# Nanobody Design Against FliW

The target was flagellar assembly factor FliW from *Austwickia chelonae*: MTATAERTSATVHMPAGMVGFPESTEFSLVEIESGVYEMLSSQDDELGFVVITPEPYFPDYDPIIDKATAERLEITDPSDAVVLLVVNIGSEEEAPVANLLAPIIVNKATHTATQVVLGDQEWPLRATIPLG

The starting nanobody, numbered sequentially rather than by an antibody convention, was: QVQLVQSGGGLVQAGGSLRLSCAASVRVSSLLDIGWYRQAPGKQRELVADIHFLGGTNYADSGKGRFTISRDNAKNTVYLQMNRLKPEDTAVYYCHAVLYSGGRKEAWGQGTQVTVSS

Computed backbone of the complex, before any changes:
Amino acid sequence: MTATAERTSATVHMPAGMVGFPESTEFSLVEIESGVYEMLSSQDDELGFVVITPEPYFPDYDPIIDKATAERLEITDPSDAVVLLVVNIGSEEEAPVANLLAPIIVNKATHTATQVVLGDQEWPLRATIPLG
Amino acid sequence: QVQLVQSGGGLVQAGGSLRLSCAASVRVSSLLDIGWYRQAPGKQRELVADIHFLGGTNYADSGKGRFTISRDNAKNTVYLQMNRLKPEDTAVYYCHAVLYSGGRKEAWGQGTQVTVSS
């Protein structure tokens, strides 16, 4: 009777906001499918982001997170973190792309996250999401 | 503003089949997801099936194995094939879509009645 497609949501706290949206600090992460989510602002009902986990789509993605970021997020081991990539679905003739340059890094235990621009690592801003 | 135009539906005997259609005013490939909800009298609107922008599908347990959602990008249309219909499938069926364009937006079709007689 309860709709199962309205899956569990989790709160994500982003003290520095998103790039371009520094005042948007509170989000709900709502699952569309395993590894595919909406990240919806609880502060602005028109603001949201589509995000994915990288592993099914970009298995070689290996971002290096600097010490300042790890300390700010209280991450001491890579296994404590989840990576989310912002997706642009595109319009008309454009395929969906993911932003590998500026991942969101989430502490699994605290649900605190930050978006980090990896300016010196050569990851693409617009990587085509491989579709089967 | 996204417009969703529904067609299909009607009266059918138990065991029969119906195919619902939903045509979007924008490319269906640009929608986060599109699909159907249904609402029977006295019940909450519930998801039936949807398909999302990467091509994955979700089905409610009530129709799993009997219902198939598909997408025709050339016609900007999504279809719900409903087989082996039961009286319990009687409801108003609503097409629903989510679009990210100048913010997050949702659209609903006006609904179509599906009635399954015993």

All structures and binding changes described here were computational predictions, not measurements.

## CDR2 and CDR3 at the target's strands

The first candidate carried N58F in CDR2 and matched the starting design in silico. The binder's Asn58 had hydrogen-bonded to the backbone of the target's Ile32. Phenylalanine could not make that bond and lay against the target's Arg7 instead. Either the trade was even or neither contact mattered much, and the starting design remained the incumbent.

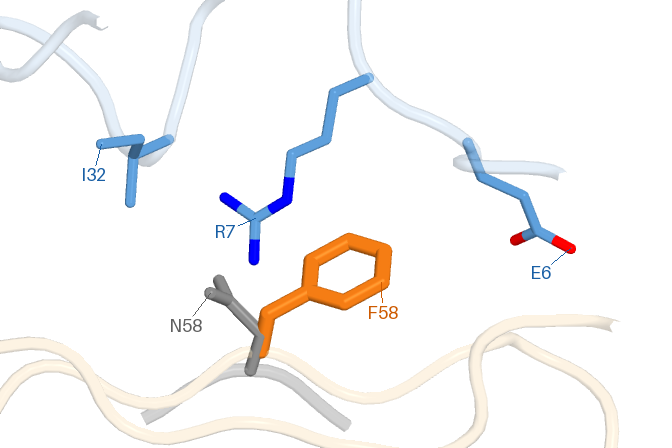
N58F is shown with the target's Glu6, Arg7 and Ile32, with the old side chain in gray, the new one in orange and target residues in blue. In every panel, a dashed line is a polar contact in that particular model; the text goes by what most predictions agree on, which may be fewer bonds.

With Y100F in CDR3, the next candidate underperformed the incumbent in silico by a wide margin. The binder's Tyr100 had rested on the target's Glu38, Gly48 and Val50 while hydrogen-bonding to Glu38. Phenylalanine kept that packing and extended it to the target's Leu40 and Phe49, but had no hydroxyl to offer the carboxylate. Extra nonpolar contact apparently could not make up for the missing bond, and tyrosine stayed.

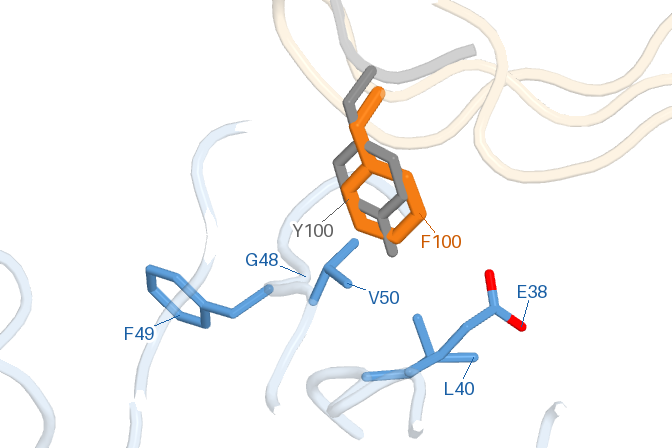
Y100F is shown with the target's Glu38, Leu40, Gly48, Phe49 and Val50.

V98R, also in CDR3, underperformed in silico. Valine had only grazed the target's Glu38, whereas arginine formed a salt bridge with it but also brought positive charge near the target's Arg7. Meanwhile, the binder's Leu32 lost its packing on the target's Val50, and its Tyr100 no longer packed against Glu38. Repulsion and disturbed neighbors may have outweighed the new ion pair, and the replacement was dropped.

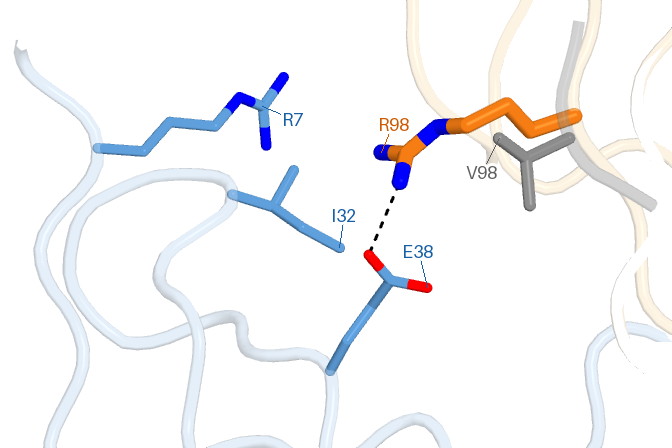
V98R is shown with the target's Arg7, Ile32 and Glu38.

One position along CDR3, L99D outperformed the incumbent in silico. Neither leucine nor aspartate made lasting contact with the target, and the only addition was packing between the binder's Arg104 and the target's Glu46. An effect on loop shape was possible, but the contacts did not explain the gain. This candidate became the incumbent.

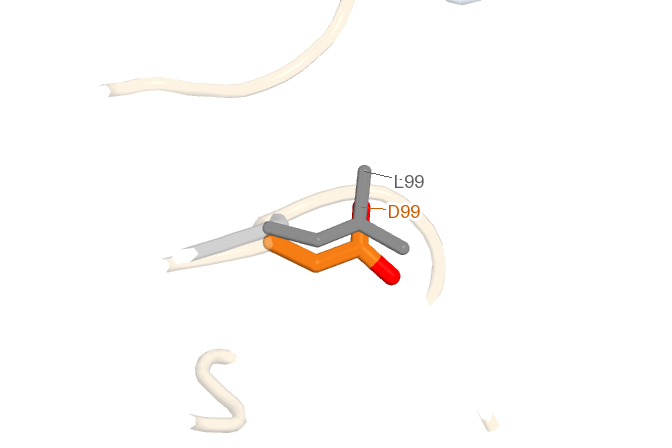
L99D is shown with no target residue close enough to be drawn.

N58F was then tried alongside Asp99, and it tied with the incumbent in silico. The hydrogen bond to the backbone of the target's Ile32 disappeared again, and this time phenylalanine found no stable partner. That suggested the bond was dispensable, although Asn58 was retained in the binder.

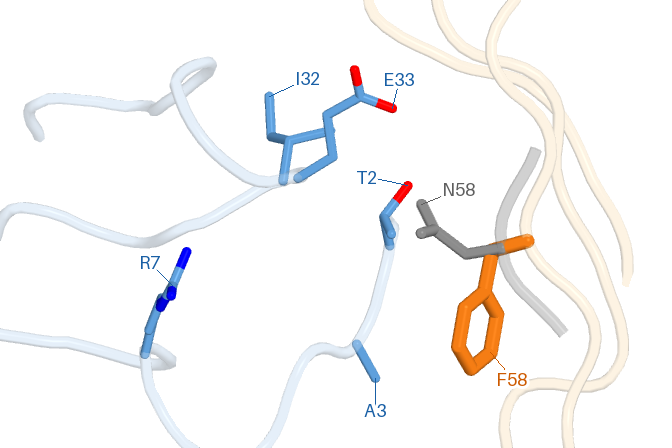
N58F is shown with the target's Thr2, Ala3, Arg7, Ile32 and Glu33.

## The surface around the target's Ile32 and Glu38

The CDR1 replacement L32R underperformed heavily in silico. The binder's Leu32 had nestled among the target's Ile32, Glu38, Val50 and Ile89. Arginine kept those partners and added a salt bridge to Glu38, but came close to the like charge of the target's Arg7. Placing a charged group in this largely hydrophobic patch probably cost more than the salt bridge returned, so leucine stayed.

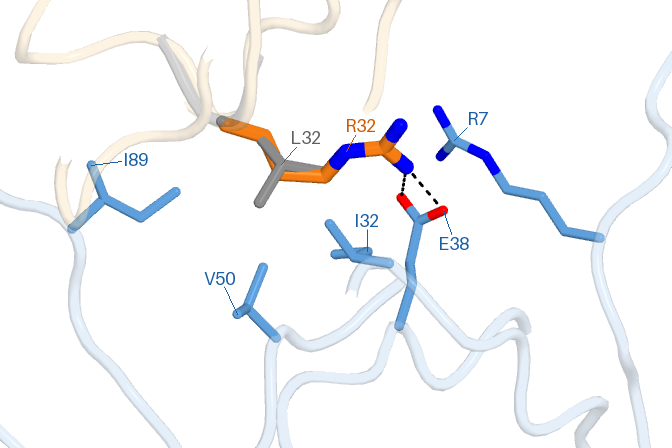
L32R is shown with the target's Arg7, Ile32, Glu38, Val50 and Ile89.

The next candidate combined D50Y in CDR2 with Y100V and R104Y in CDR3, and it greatly underperformed in silico. In the incumbent, the binder's Asp50 paired with the target's Arg7, its Tyr100 hydrogen-bonded to the target's Glu38, and its Arg104 formed a salt bridge with that same glutamate. The replacements removed the groups behind all of these bonds. No reliable binding arrangement was predicted, so new contacts could not be read and no single replacement could be blamed. None was kept.

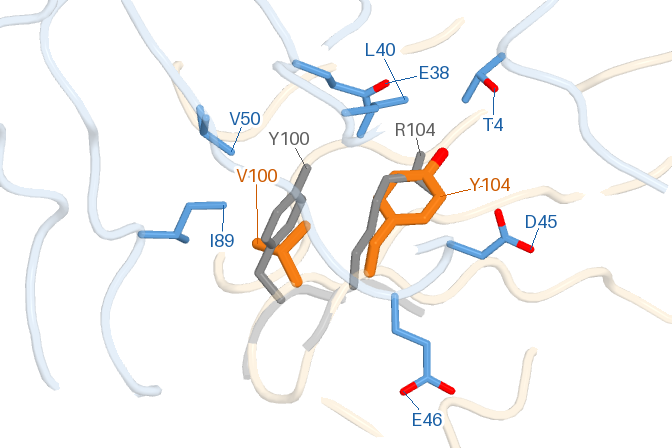
R104Y and Y100V are shown with the target's Thr4, Glu38, Leu40, Asp45, Glu46, Val50 and Ile89.

Back in CDR1, D33L outperformed the incumbent in silico. Aspartate had made no consistent contact, while leucine packed against the target's Ile32. Exchanging a carboxylate for a nonpolar side chain plausibly suited this exposed isoleucine, and may also have removed an unfavorable charge near the target's Glu38. The binder's Asn58 lost its hydrogen bond to the target backbone, a further sign that it mattered little. Leu33 joined Asp99 in the new incumbent.

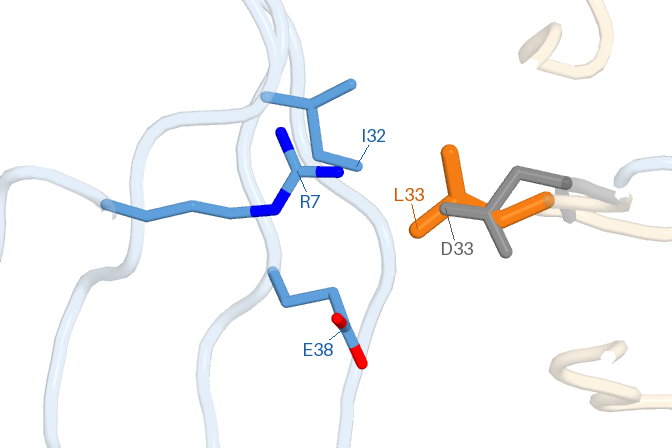
D33L is shown with the target's Arg7, Ile32 and Glu38.

## CDR2 and its neighbors near the target's Glu33

S30R in CDR1, together with L54N and G56L in CDR2, gave a candidate that underperformed in silico. The binder's Arg30, like the serine before it, only brushed the target's loop around Ile89. Its Asn54 traded leucine's packing on the target's Tyr57 for a hydrogen bond to Glu33, and its Leu56 leaned on the same glutamate. Elsewhere, the binder's Phe53 came away from the target's Val50 and Val87, and the salt bridge between binder Asp50 and target Arg7 broke. Those losses may have outweighed the gains, but the replacements could not be judged separately, and all were discarded.

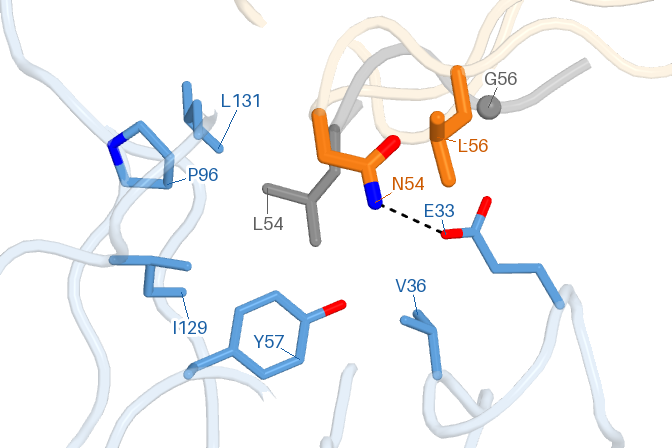
L54N and G56L are shown with the target's Glu33, Val36, Tyr57, Pro96, Ile129 and Leu131.

## CDR3 and the target's N-terminal segment

Y100N underperformed the incumbent in silico. Asparagine hydrogen-bonded to the backbone of the target's Gly48, but gave up both tyrosine's bond to Glu38 and its packing across Gly48, Phe49 and Val50. A short polar side chain seemed unable to do the work of the hydroxyl-bearing ring, so the incumbent stood.

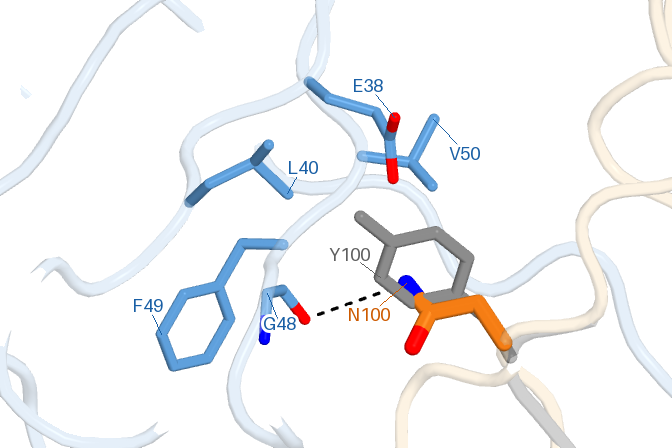
Y100N is shown with the target's Glu38, Leu40, Gly48, Phe49 and Val50.

A candidate with R27N in CDR1, H52N in CDR2 and H96F in CDR3 outperformed the incumbent in silico. The binder's Asn27 still lay against the target's Glu92, though arginine's salt bridge to Glu93 was gone. Its Asn52 preserved histidine's packing on the target's Ile32 and hydrogen bond to Glu33. Its Phe96 settled onto the target's Ala3, which histidine had scarcely reached.

New hydrogen bonds also formed along the target's N-terminal segment: from the binder's Tyr37 to the backbone of Ala3, from the backbone of the binder's Leu47 to Glu6, and from the binder's Arg104 to Thr4. A better hold on this segment was a plausible source of the gain, although no replacement could be credited alone. All three were carried forward.

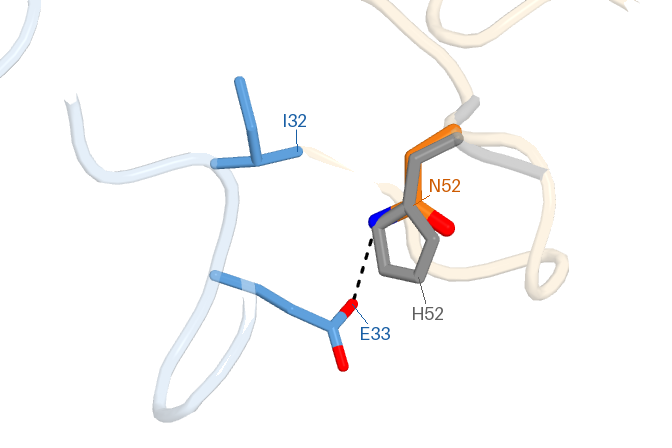
H52N is shown with the target's Ile32 and Glu33.

## The CDR1 and CDR2 side of the interface

L33Y in CDR1 underperformed the incumbent in silico. Tyrosine kept leucine's contact with the target's Ile32 and added packing and a hydrogen bond with Arg7. However, the binder's Arg104 lost its bond to the target's Thr4, and the binder's Glu106 and Trp108 stopped packing on the target's Ala3 and Met1, respectively. The larger ring may have unsettled the N-terminal segment, and Leu33 was kept.

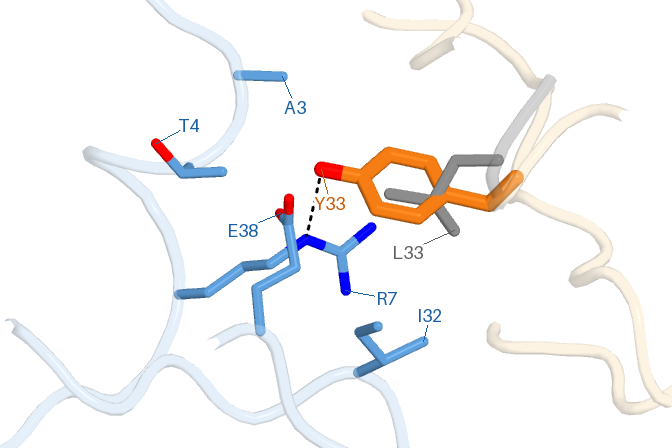
L33Y is shown with the target's Ala3, Thr4, Arg7, Ile32 and Glu38.

In CDR2, L54V ran level with the incumbent in silico. Leucine had touched the target's Tyr57, while valine lay against Val36 and Leu131. This patch appeared to accept either aliphatic side chain, and the incumbent was unchanged.

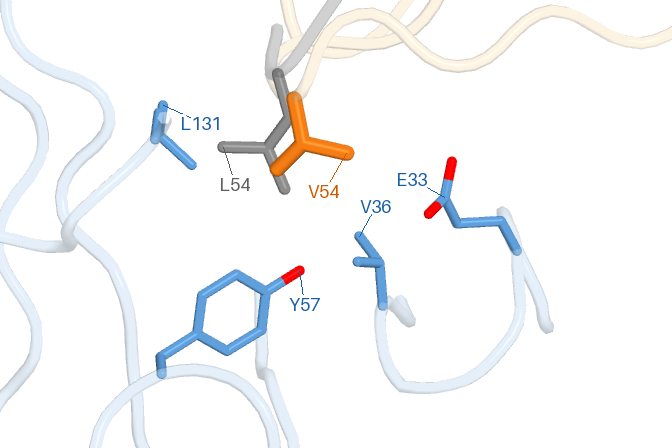
L54V is shown with the target's Glu33, Val36, Tyr57 and Leu131.

## CDR3 and its neighbors at the target's Glu38 and Glu46

The candidate bearing L32I in CDR1 with Y100S and G103E in CDR3 underperformed severely in silico. Isoleucine held most of leucine's partners but lost the target's Ile32. Serine gave up tyrosine's packing and its bond to the target's Glu38, merely skimming Ile89. Glutamate, replacing a glycine that had hardly met the target's Glu46, pressed a like charge against it. Lost packing and repulsion were both plausible causes, with their shares unknown, and none of these replacements was retained.

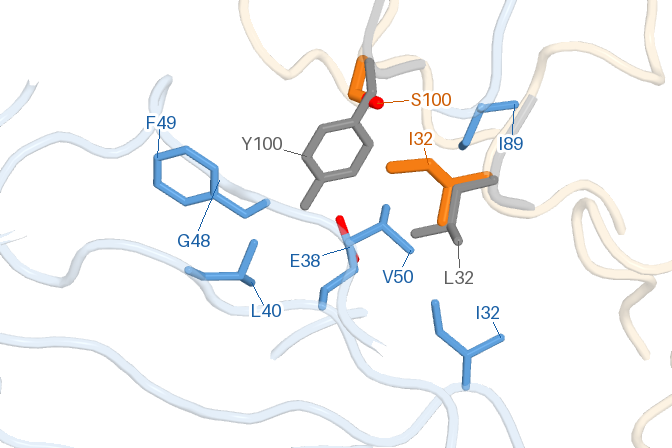
L32I and Y100S are shown with the target's Ile32, Glu38, Leu40, Gly48, Phe49, Val50 and Ile89.

Y100W also underperformed in silico. Tryptophan maintained a hydrogen bond to the target's Glu38 and spread tyrosine's packing to Leu40 and Ile89. At the same time, the binder's Arg104 lost its contact with Leu40 and its backbone-to-backbone bond with the target's Glu46. The bulkier ring seemed to have gained its extra surface at this neighbor's expense, so tyrosine remained.

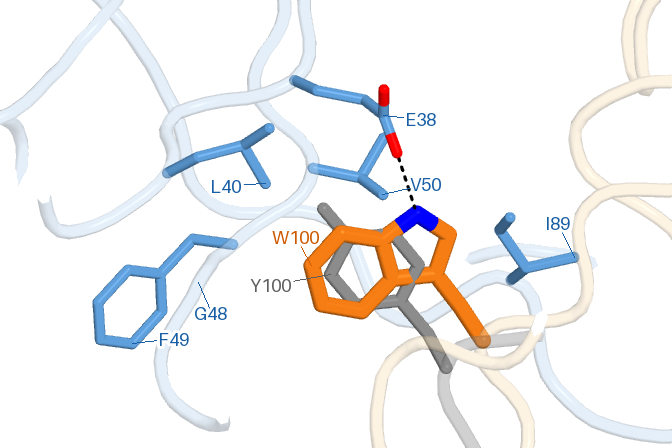
Y100W is shown with the target's Glu38, Leu40, Gly48, Phe49, Val50 and Ile89.

Combining S29L in CDR1, N52E in CDR2 and Y100K in CDR3 produced a candidate that sharply underperformed in silico. The binder's Ser29 had been at the fringe of the target's Ile89, while its Asn52 and Tyr100 had hydrogen-bonded to the target's Glu33 and Glu38, respectively. The prediction gave no trustworthy placement for this binder. An acid introduced beside Glu33 and the loss of the tyrosine ring were reasonable suspects, but neither was isolated, and the set was dropped.

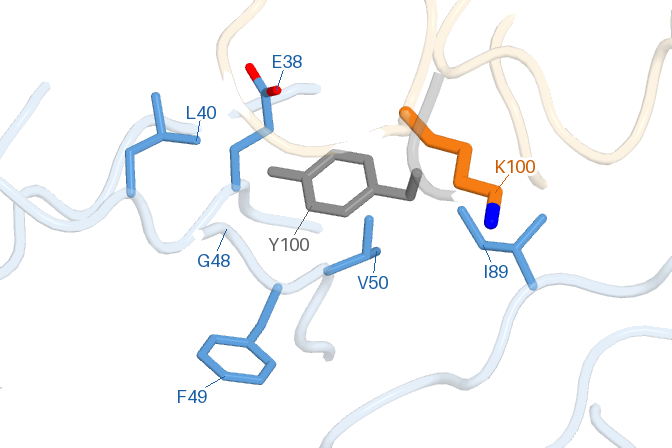
Y100K is shown with the target's Glu38, Leu40, Gly48, Phe49, Val50 and Ile89.

On its own, R104G in CDR3 underperformed the incumbent in silico by a large margin. The binder's Arg104 had formed a salt bridge with the target's Glu38, hydrogen-bonded to Thr4, packed on Leu40 and paired its backbone with that of Glu46. Glycine sustained none of these, not even the backbone bond, perhaps because the loop became more flexible. Arginine appeared to tie the target's strands to its N-terminal segment, and it was kept.

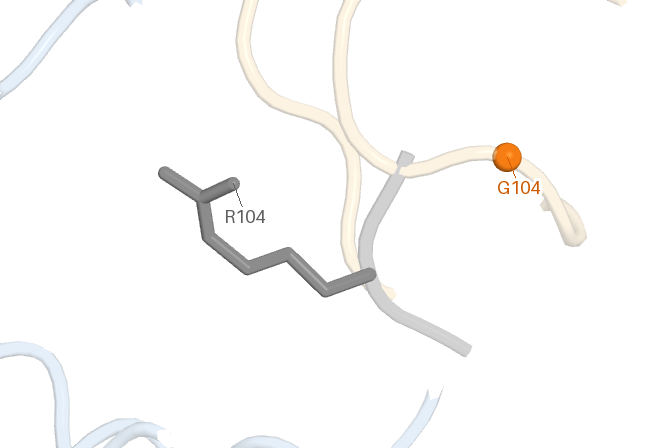
R104G is shown with the old binder laid onto the new pose and no target residue close enough to be drawn.

With Y100E, the candidate underperformed in silico. Glutamate still packed on the target's Glu38 and Val50, but lost Gly48 and Phe49 and set a negative charge where tyrosine had donated a hydrogen bond. Repulsion and reduced packing probably both contributed, and the incumbent held. The contacts did not explain why phenylalanine had been penalized more than glutamate or asparagine here, although those comparisons involved different incumbents.

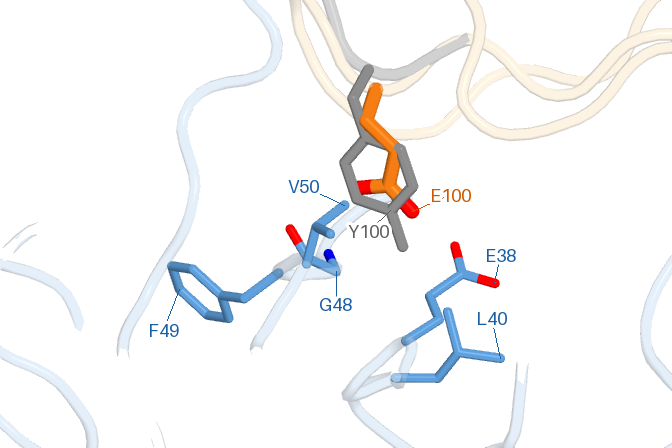
Y100E is shown with the target's Glu38, Leu40, Gly48, Phe49 and Val50.

## The whole interface

The best design carried R27N, D33L, H52N, H96F and L99D. It far outperformed the starting nanobody in silico, and its interface was predicted with confidence.

Its sequence was: QVQLVQSGGGLVQAGGSLRLSCAASVNVSSLLLIGWYRQAPGKQRELVADINFLGGTNYADSGKGRFTISRDNAKNTVYLQMNRLKPEDTAVYYCFAVDYSGGRKEAWGQGTQVTVSS

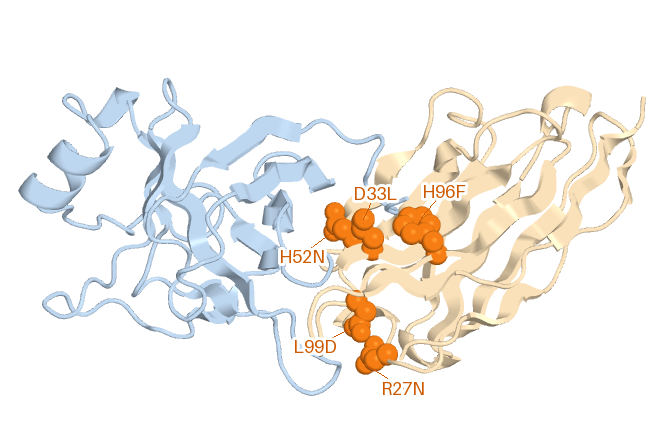
The final complex is shown with the target in pale blue, the binder in pale orange and the side chains that differ from the start as orange spheres.

The predictions favored a binder built around the target's Glu38 and the hydrophobic strand surface beside it. Binder position 100 called for tyrosine, whose ring covered that surface while its hydroxyl bonded to Glu38, and position 104 for the long, positive side chain of arginine. Leucine suited binder positions 32 and 33, against the target's Ile32. The binder's Phe53, never itself replaced, covered the target's Val50, Val87, Ile89 and Pro96.

Around this core, the favored design placed Asp50 opposite the target's Arg7, a neutral hydrogen-bonding side chain at position 52 beside the target's Glu33, and Phe96 on the target's Ala3, though none of these was tested alone. Aspartate was preferred to leucine at binder position 99 for reasons that stayed unclear. Position 54 accepted leucine or valine, and position 58 asparagine or phenylalanine.

The predictions disfavored arginine at binder positions 32 and 98, where reaching the target's Glu38 also meant approaching its Arg7. They likewise argued against an acid facing Glu38, a bulky ring at position 33, removal of the Arg104 side chain, and every substitute tried for Tyr100.